The binder covers a largely hydrophobic patch on the chi subunit of DNA polymerase III from Oxalobacteraceae. Aromatic side chains from helices and a loop lie there alongside prolines and aliphatic residues, with threonines and aspartates in the surrounding loops.

Target sequence: MTRIDFHTNIPDKVAYACRLARKAFGANHRIVVLADDAQQLAELNTALWTFSTTDFLPHVLAGDALAEHTPIILTDNDEAELPHTELLVNLSRRAPSRVDRFERMIEVISSDEDDAAAGRKRYVAYKQQEYPLTHFVAGKS

Starting minibinder, 70 residues: GDEDDEDDSEDDALLRKYFSKAPWGMVYLRPFKEFLKEGDKKNAKRLLERYFKLVKDDKVDEVLKVFGLD

The binder meets this surface with its second and third helices and the loop leading into the second. All substitutions are in the binder, and each mutant is built on and compared with the running best, initially the starting design. Every structure and outcome here is a computed prediction, untested by experiment.

## Mutant 1: V27M

V27M lengthens a valine in the binder's second helix that rests against the target's Pro58, Val60 and Leu66. If it is introduced, the predicted verdict for binding is impairment. The mutant cannot be placed reliably on the target, so its contacts are unknown. Methionine may be too long for the space valine fills.

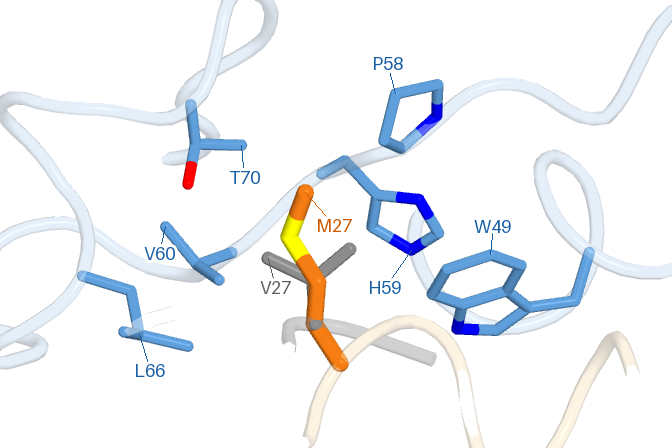
V27M near the target's Pro58, Val60 and Leu66, with the old side chain gray, the new one orange and target residues blue. Dashes in these pictures mark polar contacts in a single prediction; only those that persist from model to model count as bonds in the text.

## Mutant 2: V27R, R50N, L54M

V27R alters the same valine. In the third helix, R50N replaces an arginine that lies against the target's Thr54, Asp55 and Phe56 and hydrogen-bonds to the backbone of the first two, while L54M replaces a leucine touching the target's Phe25. Now, when it comes to this trio, predicted binding gets worse. Again no dependable complex emerges. A long, charged arginine among hydrophobic residues is a plausible cause, though the other substitutions may contribute.

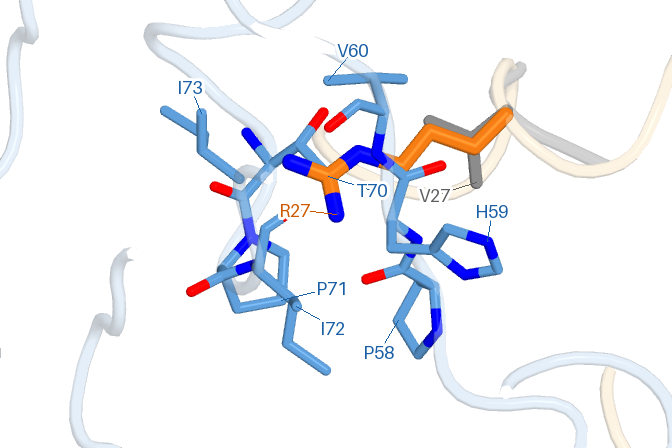
V27R, laid onto the earlier design's pose, near the target's Pro58, Val60 and Pro71.

## Mutant 3: M26D, R46V, L47D

M26D changes a methionine that grazes the target's Leu66. R46V removes an arginine touching the target's Thr53 and Phe56, and L47D a leucine also touching Phe56. These three on the target: a probable wash.

Asp26 still grazes Leu66, Val46 keeps only Thr53, and Asp47 stays against Phe56. The binder gains backbone hydrogen bonds to the target's His69 and Trp49 but loses other contacts, including its Phe35 with Phe56. Gains and losses may cancel.

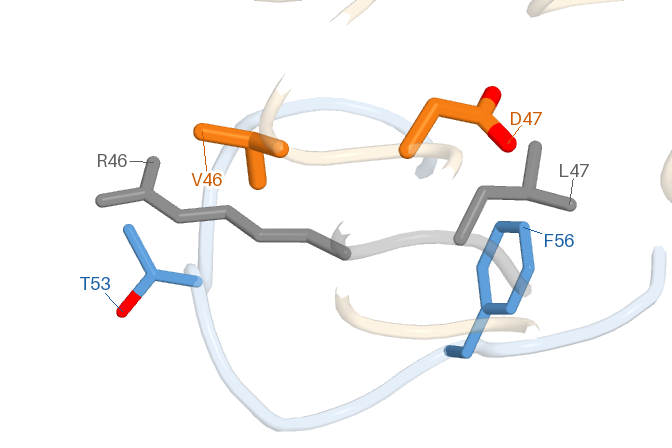
R46V and L47D beside the target's Thr53 and Phe56.

## Mutant 4: P31K

P31K replaces a proline in the second helix that touches the target's Trp49. When it is introduced into the running best, predicted binding improves greatly, and this mutant becomes the running best.

Lys31 keeps the Trp49 contact, and the binder's Arg30 now reaches the target's Leu66, although Tyr28 and Arg50 of the binder give up some contacts. Lysine probably helps by restoring the backbone NH that proline lacks, steadying the helix, and by offering a flexible, positively charged chain to the indole ring.

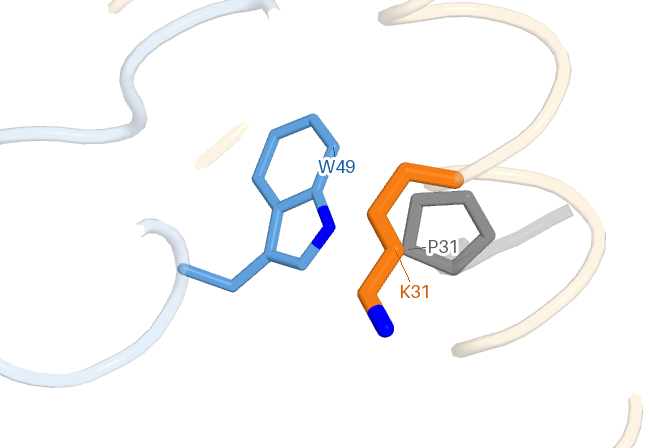
P31K beside the target's Trp49.

## Mutant 5: K31H

K31H swaps that lysine, lying against the target's Trp49, for a ring. If it is introduced, the expected verdict for binding is impairment. His31 still touches Trp49, so the contacts do not explain the decline. Histidine's shorter reach, weaker charge or lower helix preference could each matter.

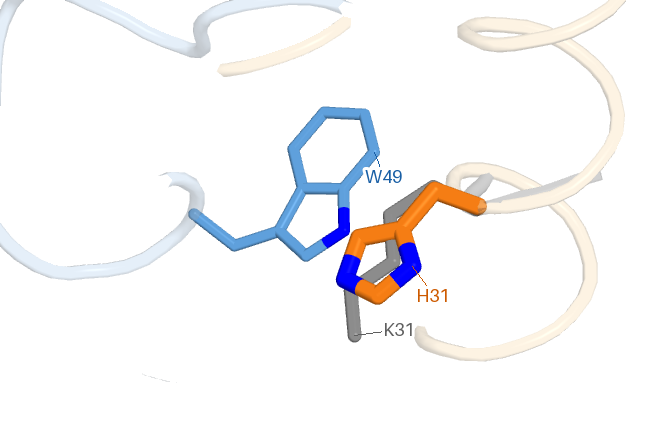
K31H next to the target's Trp49.

## Mutant 6: R46S, L47P, L54W

R46S and L47P replace two residues touching the target's Phe56, and L54W enlarges the one touching its Phe25. Now, when it comes to this set, modelled binding gets much worse.

Ser46 has no consistent partner, Pro47 and Trp54 retain the old contacts, and the binder's Val27 loses the target's Pro58. Proline may distort the third helix, but its effect cannot be separated from the other two.

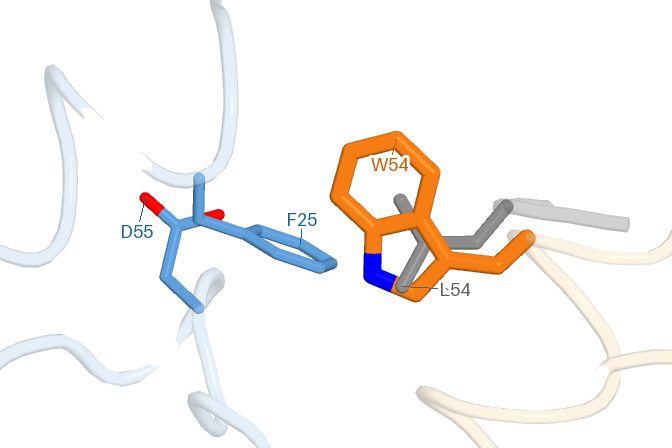
L54W near the target's Phe25 and Asp55.

## Mutant 7: W24K

W24K replaces the binder's loop tryptophan, which spans the target's Phe25, Pro58 and Pro71. W24K on the target: probable impairment, and a large one.

Lys24 reaches Phe25 and Pro71 but misses Pro58, and the binder's Leu54 loses Phe25. Proline rings stack well against aromatic faces, and a narrow, charged chain probably cannot replace the broad indole.

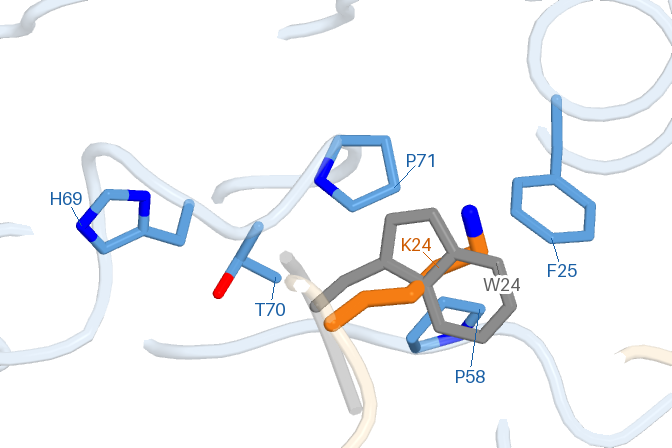
W24K among the target's Phe25, Pro58 and Pro71.

## Mutant 8: W24Y, Y28H, R30K

W24Y shrinks the same tryptophan. Y28H replaces a tyrosine that contacts the target's Phe56 and Pro58 and hydrogen-bonds to the Phe56 backbone. R30K replaces an arginine that touches the target's Leu66 and forms a salt bridge with its Asp64. When these are introduced into the running best, predicted binding declines sharply.

No trustworthy bound arrangement is found. Each swap looks conservative, but trimming three contacting side chains together may remove too much surface.

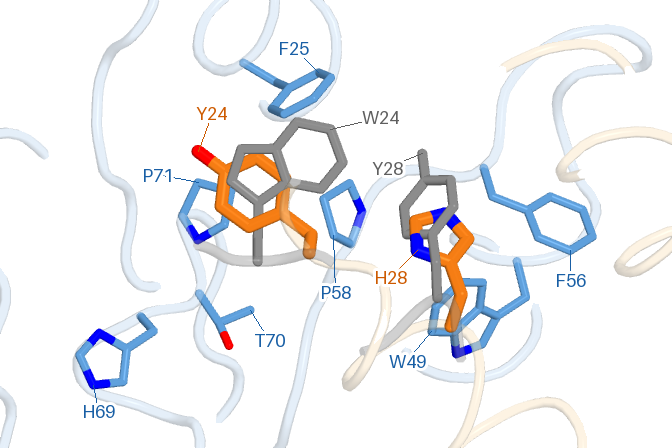
W24Y and Y28H near the target's Phe25, Phe56, Pro58 and Pro71.

## Mutant 9: P23Q, L47T, R50N

P23Q changes a loop proline that brushes the target's His69, and L47T the leucine on its Phe56. R50N removes an arginine that touches Phe56, hydrogen-bonds to the target's Thr54 backbone and pairs with its Asp55. If these are introduced, the predicted verdict for binding is impairment.

Gln23 contacts His69 more fully, Thr47 and Asn50 both touch Phe56, and Asn50 hydrogen-bonds to its backbone. The links to Thr54 and Asp55 are gone, and the smaller polar residues may cover Phe56 less well.

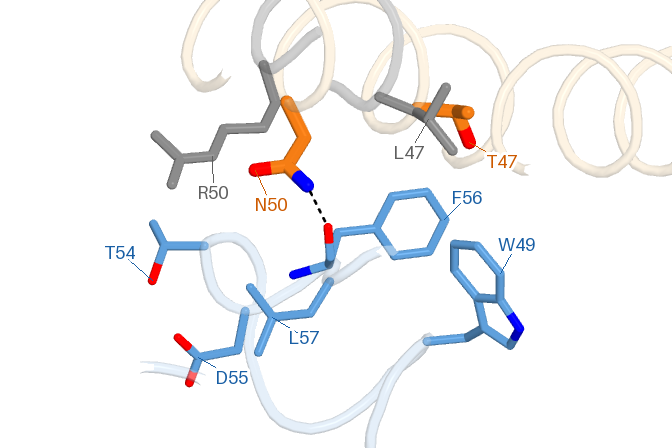
L47T and R50N near the target's Thr54, Asp55 and Phe56.

## Mutant 10: L47Q

L47Q changes only the leucine against the target's Phe56. Now, when it comes to L47Q, predicted binding gets much worse, and the binder's position becomes uncertain.

Leucine is a natural partner for a phenyl ring. Polarity alone is an incomplete explanation, however, since aspartate was tolerated here in mutant 3, amid other substitutions and on a different running best.

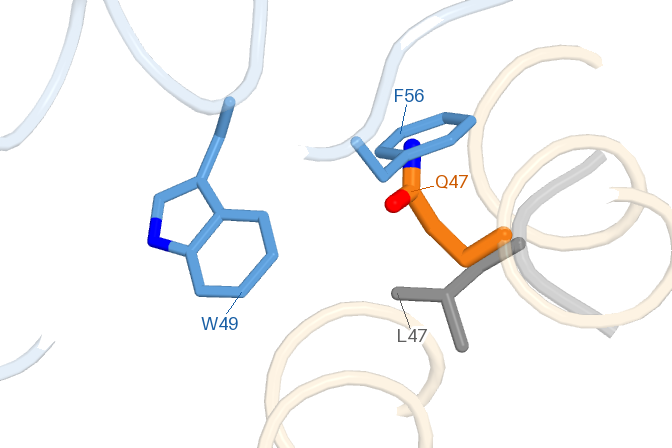
L47Q, overlaid on the earlier design's pose, near the target's Trp49 and Phe56.

## Mutant 11: K31E, R46Y, R50Y

K31E reverses the charge beside the target's Trp49. R46Y and R50Y replace the arginines touching its Phe56, the second of which also holds Thr54 and Asp55. This combination on the target: probable impairment.

Glu31 hydrogen-bonds to Trp49, and the tyrosines together cover Thr53 through Phe56. Yet position 50 loses its salt bridge and hydrogen bond, and the binder's Arg30 leaves the target's Leu66. Removing three positive charges near an aspartate-bearing surface may outweigh the new contacts.

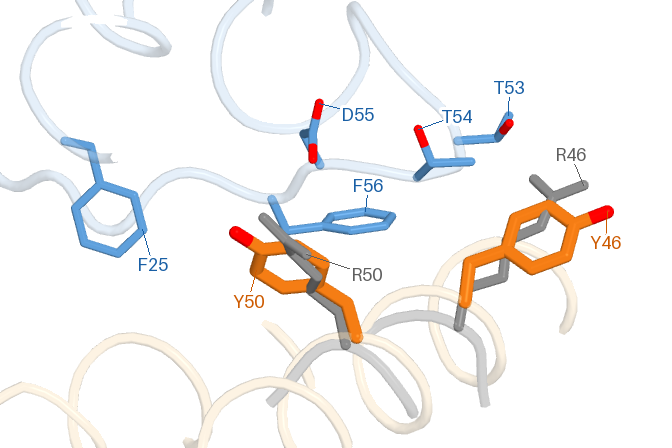
R46Y and R50Y near the target's Thr53, Thr54, Asp55 and Phe56.

## Mutant 12: F35W

F35W enlarges a phenylalanine in the second helix that touches the target's Phe56. When it is introduced into the running best, predicted binding improves, and the substitution is carried forward with P31K.

Trp35 contacts both Phe56 and the target's Trp49. The larger ring system probably bridges the two aromatics and buries more hydrophobic surface.

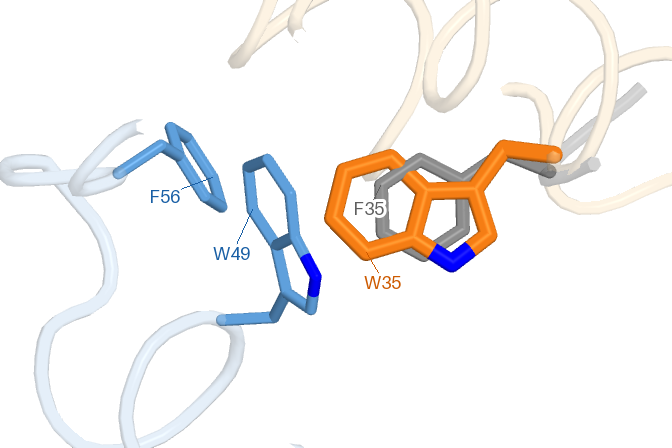
F35W with the target's Trp49 and Phe56.

## Mutant 13: V27M

V27M returns on the updated running best, where the valine touches the target's Trp49, Pro58, Val60, Leu66 and Thr70. If it is introduced here, the computed verdict for binding is severe impairment.

Met27 keeps the first three and gains the target's His59, but loses Leu66 and Thr70. The long, unbranched chain apparently fits this hollow less well than compact valine.

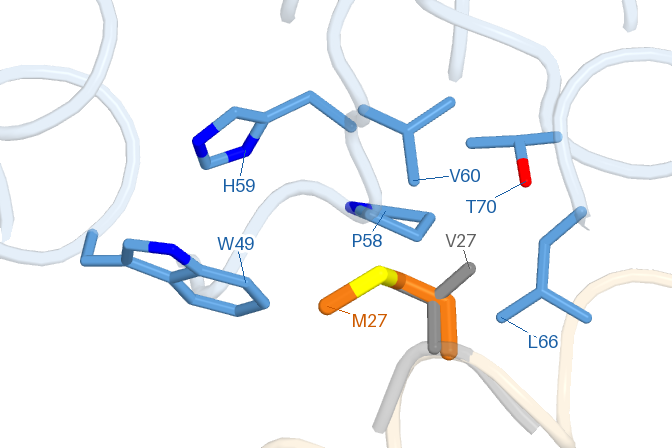
V27M among the target's Trp49, Pro58, His59, Val60, Leu66 and Thr70.

## Mutant 14: V27I

V27I adds a single carbon to that valine, preserving its branching amid the same target neighbours. Now, when it comes to V27I, predicted binding gets worse. Ile27 retains all of valine's partners, so the contacts offer no explanation. Together with the methionine results, this suggests there is little spare room.

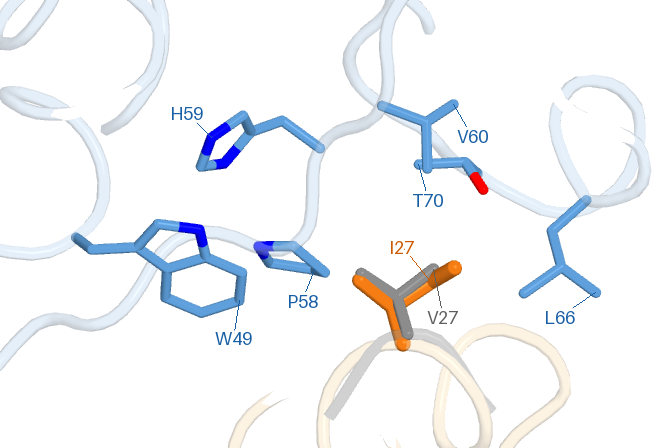
V27I near the target's Pro58, Val60, Leu66 and Thr70.

## Mutant 15: N43R, R50F, Y51L

N43R lengthens an asparagine that grazes the target's Phe56. R50F replaces the arginine engaging the target's Thr54, Asp55 and Phe56, and Y51L a tyrosine with no regular target contact. These three on the target: probable improvement, and all enter the running best.

Arg43 reaches the target's Thr50, Phe50 lies against Asp55 and Phe56, and Leu51 still has no steady partner. The binder's Trp24 gains a hydrogen bond to the target's His69 backbone, while its Val27, Arg30 and Leu54 lose Thr70, Leu66 and Phe25, respectively. Aromatic contact may offset the lost salt bridge, but mutant 11 declined with tyrosine here, and no single substitution can be credited.

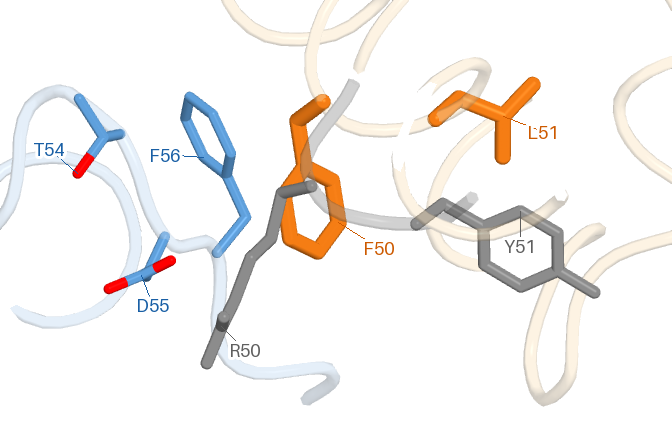
R50F and Y51L near the target's Thr54, Asp55 and Phe56.

## Mutant 16: W24L

W24L replaces the tryptophan that touches the target's Phe25, Pro58 and Pro71 and now hydrogen-bonds to its His69 backbone. When it is introduced into the running best, modelled binding declines.

Leu24 touches the target's Pro58, Thr70 and Pro71 but loses Phe25 and the hydrogen bond. The binder's Met26 also leaves Leu66, and its Tyr28 leaves Phe56. Hydrophobicity alone seems insufficient without the indole's breadth.

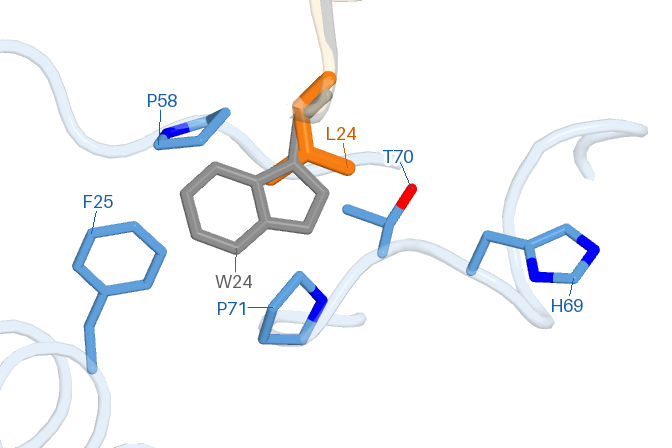
W24L among the target's Phe25, Pro58, His69 and Pro71.

## Mutant 17: Y28L

Y28L replaces the tyrosine that contacts the target's Trp49, Phe56 and Pro58 and hydrogen-bonds to the Phe56 backbone. If it is introduced, the predicted verdict for binding is essentially no change, and tyrosine stays.

Leu28 keeps Trp49 and Pro58 only, and the binder's Trp24 loses its hydrogen bond. Meanwhile, the binder's Val27 and Leu54 regain the target's Thr70 and Phe25, which may compensate.

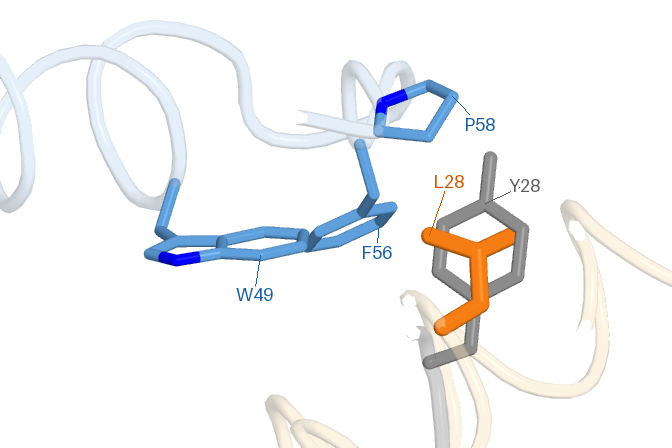
Y28L beside the target's Trp49, Phe56 and Pro58.

## Mutant 18: F50K

F50K puts a positive charge in place of the ring lying against the target's Asp55 and Phe56. Now, when it comes to F50K, predicted binding gets worse.

Lys50 touches only Phe56 and forms no salt bridge with Asp55. The binder's Val27 regains the target's Thr70, but its Trp24 loses the His69 hydrogen bond. Lysine appears to give up the ring's contact area without gaining a charge pair.

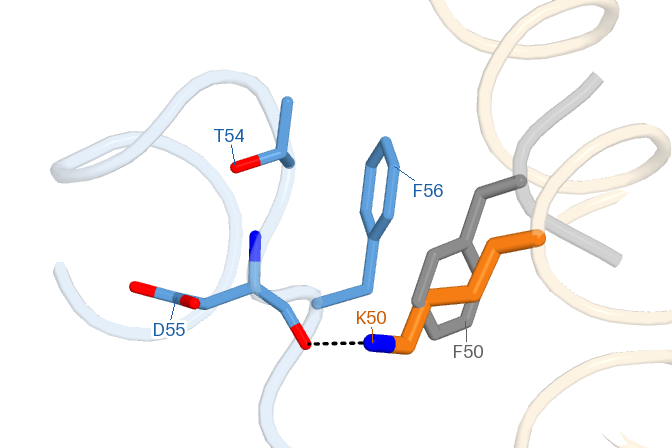
F50K near the target's Thr54, Asp55 and Phe56.

## The resulting design

The overall best is mutant 15, which carries P31K, F35W, N43R, R50F and Y51L. Its interface is modelled with confidence, and it is predicted to bind far better than the starting design.

Final sequence: GDEDDEDDSEDDALLRKYFSKAPWGMVYLRKFKEWLKEGDKKRAKRLLEFLFKLVKDDKVDEVLKVFGLD

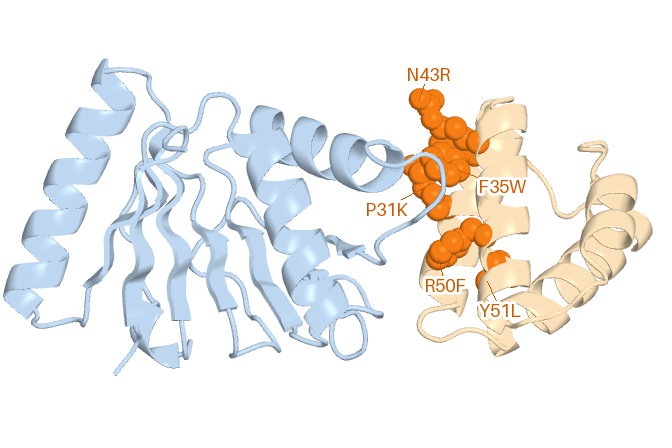
The whole final complex, with the target pale blue, the binder pale orange and side chains that differ from the start as orange spheres.

## What this target wants

The predictions favor close hydrophobic coverage of the target's Trp49, Phe56 and Pro58. In the binder, that means tryptophan at 24 to span the target's Phe25, Pro58 and Pro71, and compact valine at 27 against Pro58, Val60 and Leu66. Lysine is preferred at 31, beside Trp49, and tryptophan at 35, bridging Trp49 and Phe56. Position 28 accepts tyrosine or leucine.

Around the target's Phe56, the predictions favor leucine over glutamine at binder position 47 and phenylalanine over lysine at 50. At the rim, the binder's Arg30 pairs with the target's Asp64, and its Arg43 and Arg46 touch Thr50 and Thr53, though none of these arginines is tested alone.

The computed outcomes argue against enlarging position 27, shrinking position 24, or putting proline or histidine at 31. Proline at 47 and asparagine at 50 are also suspect, but they appear only alongside other substitutions.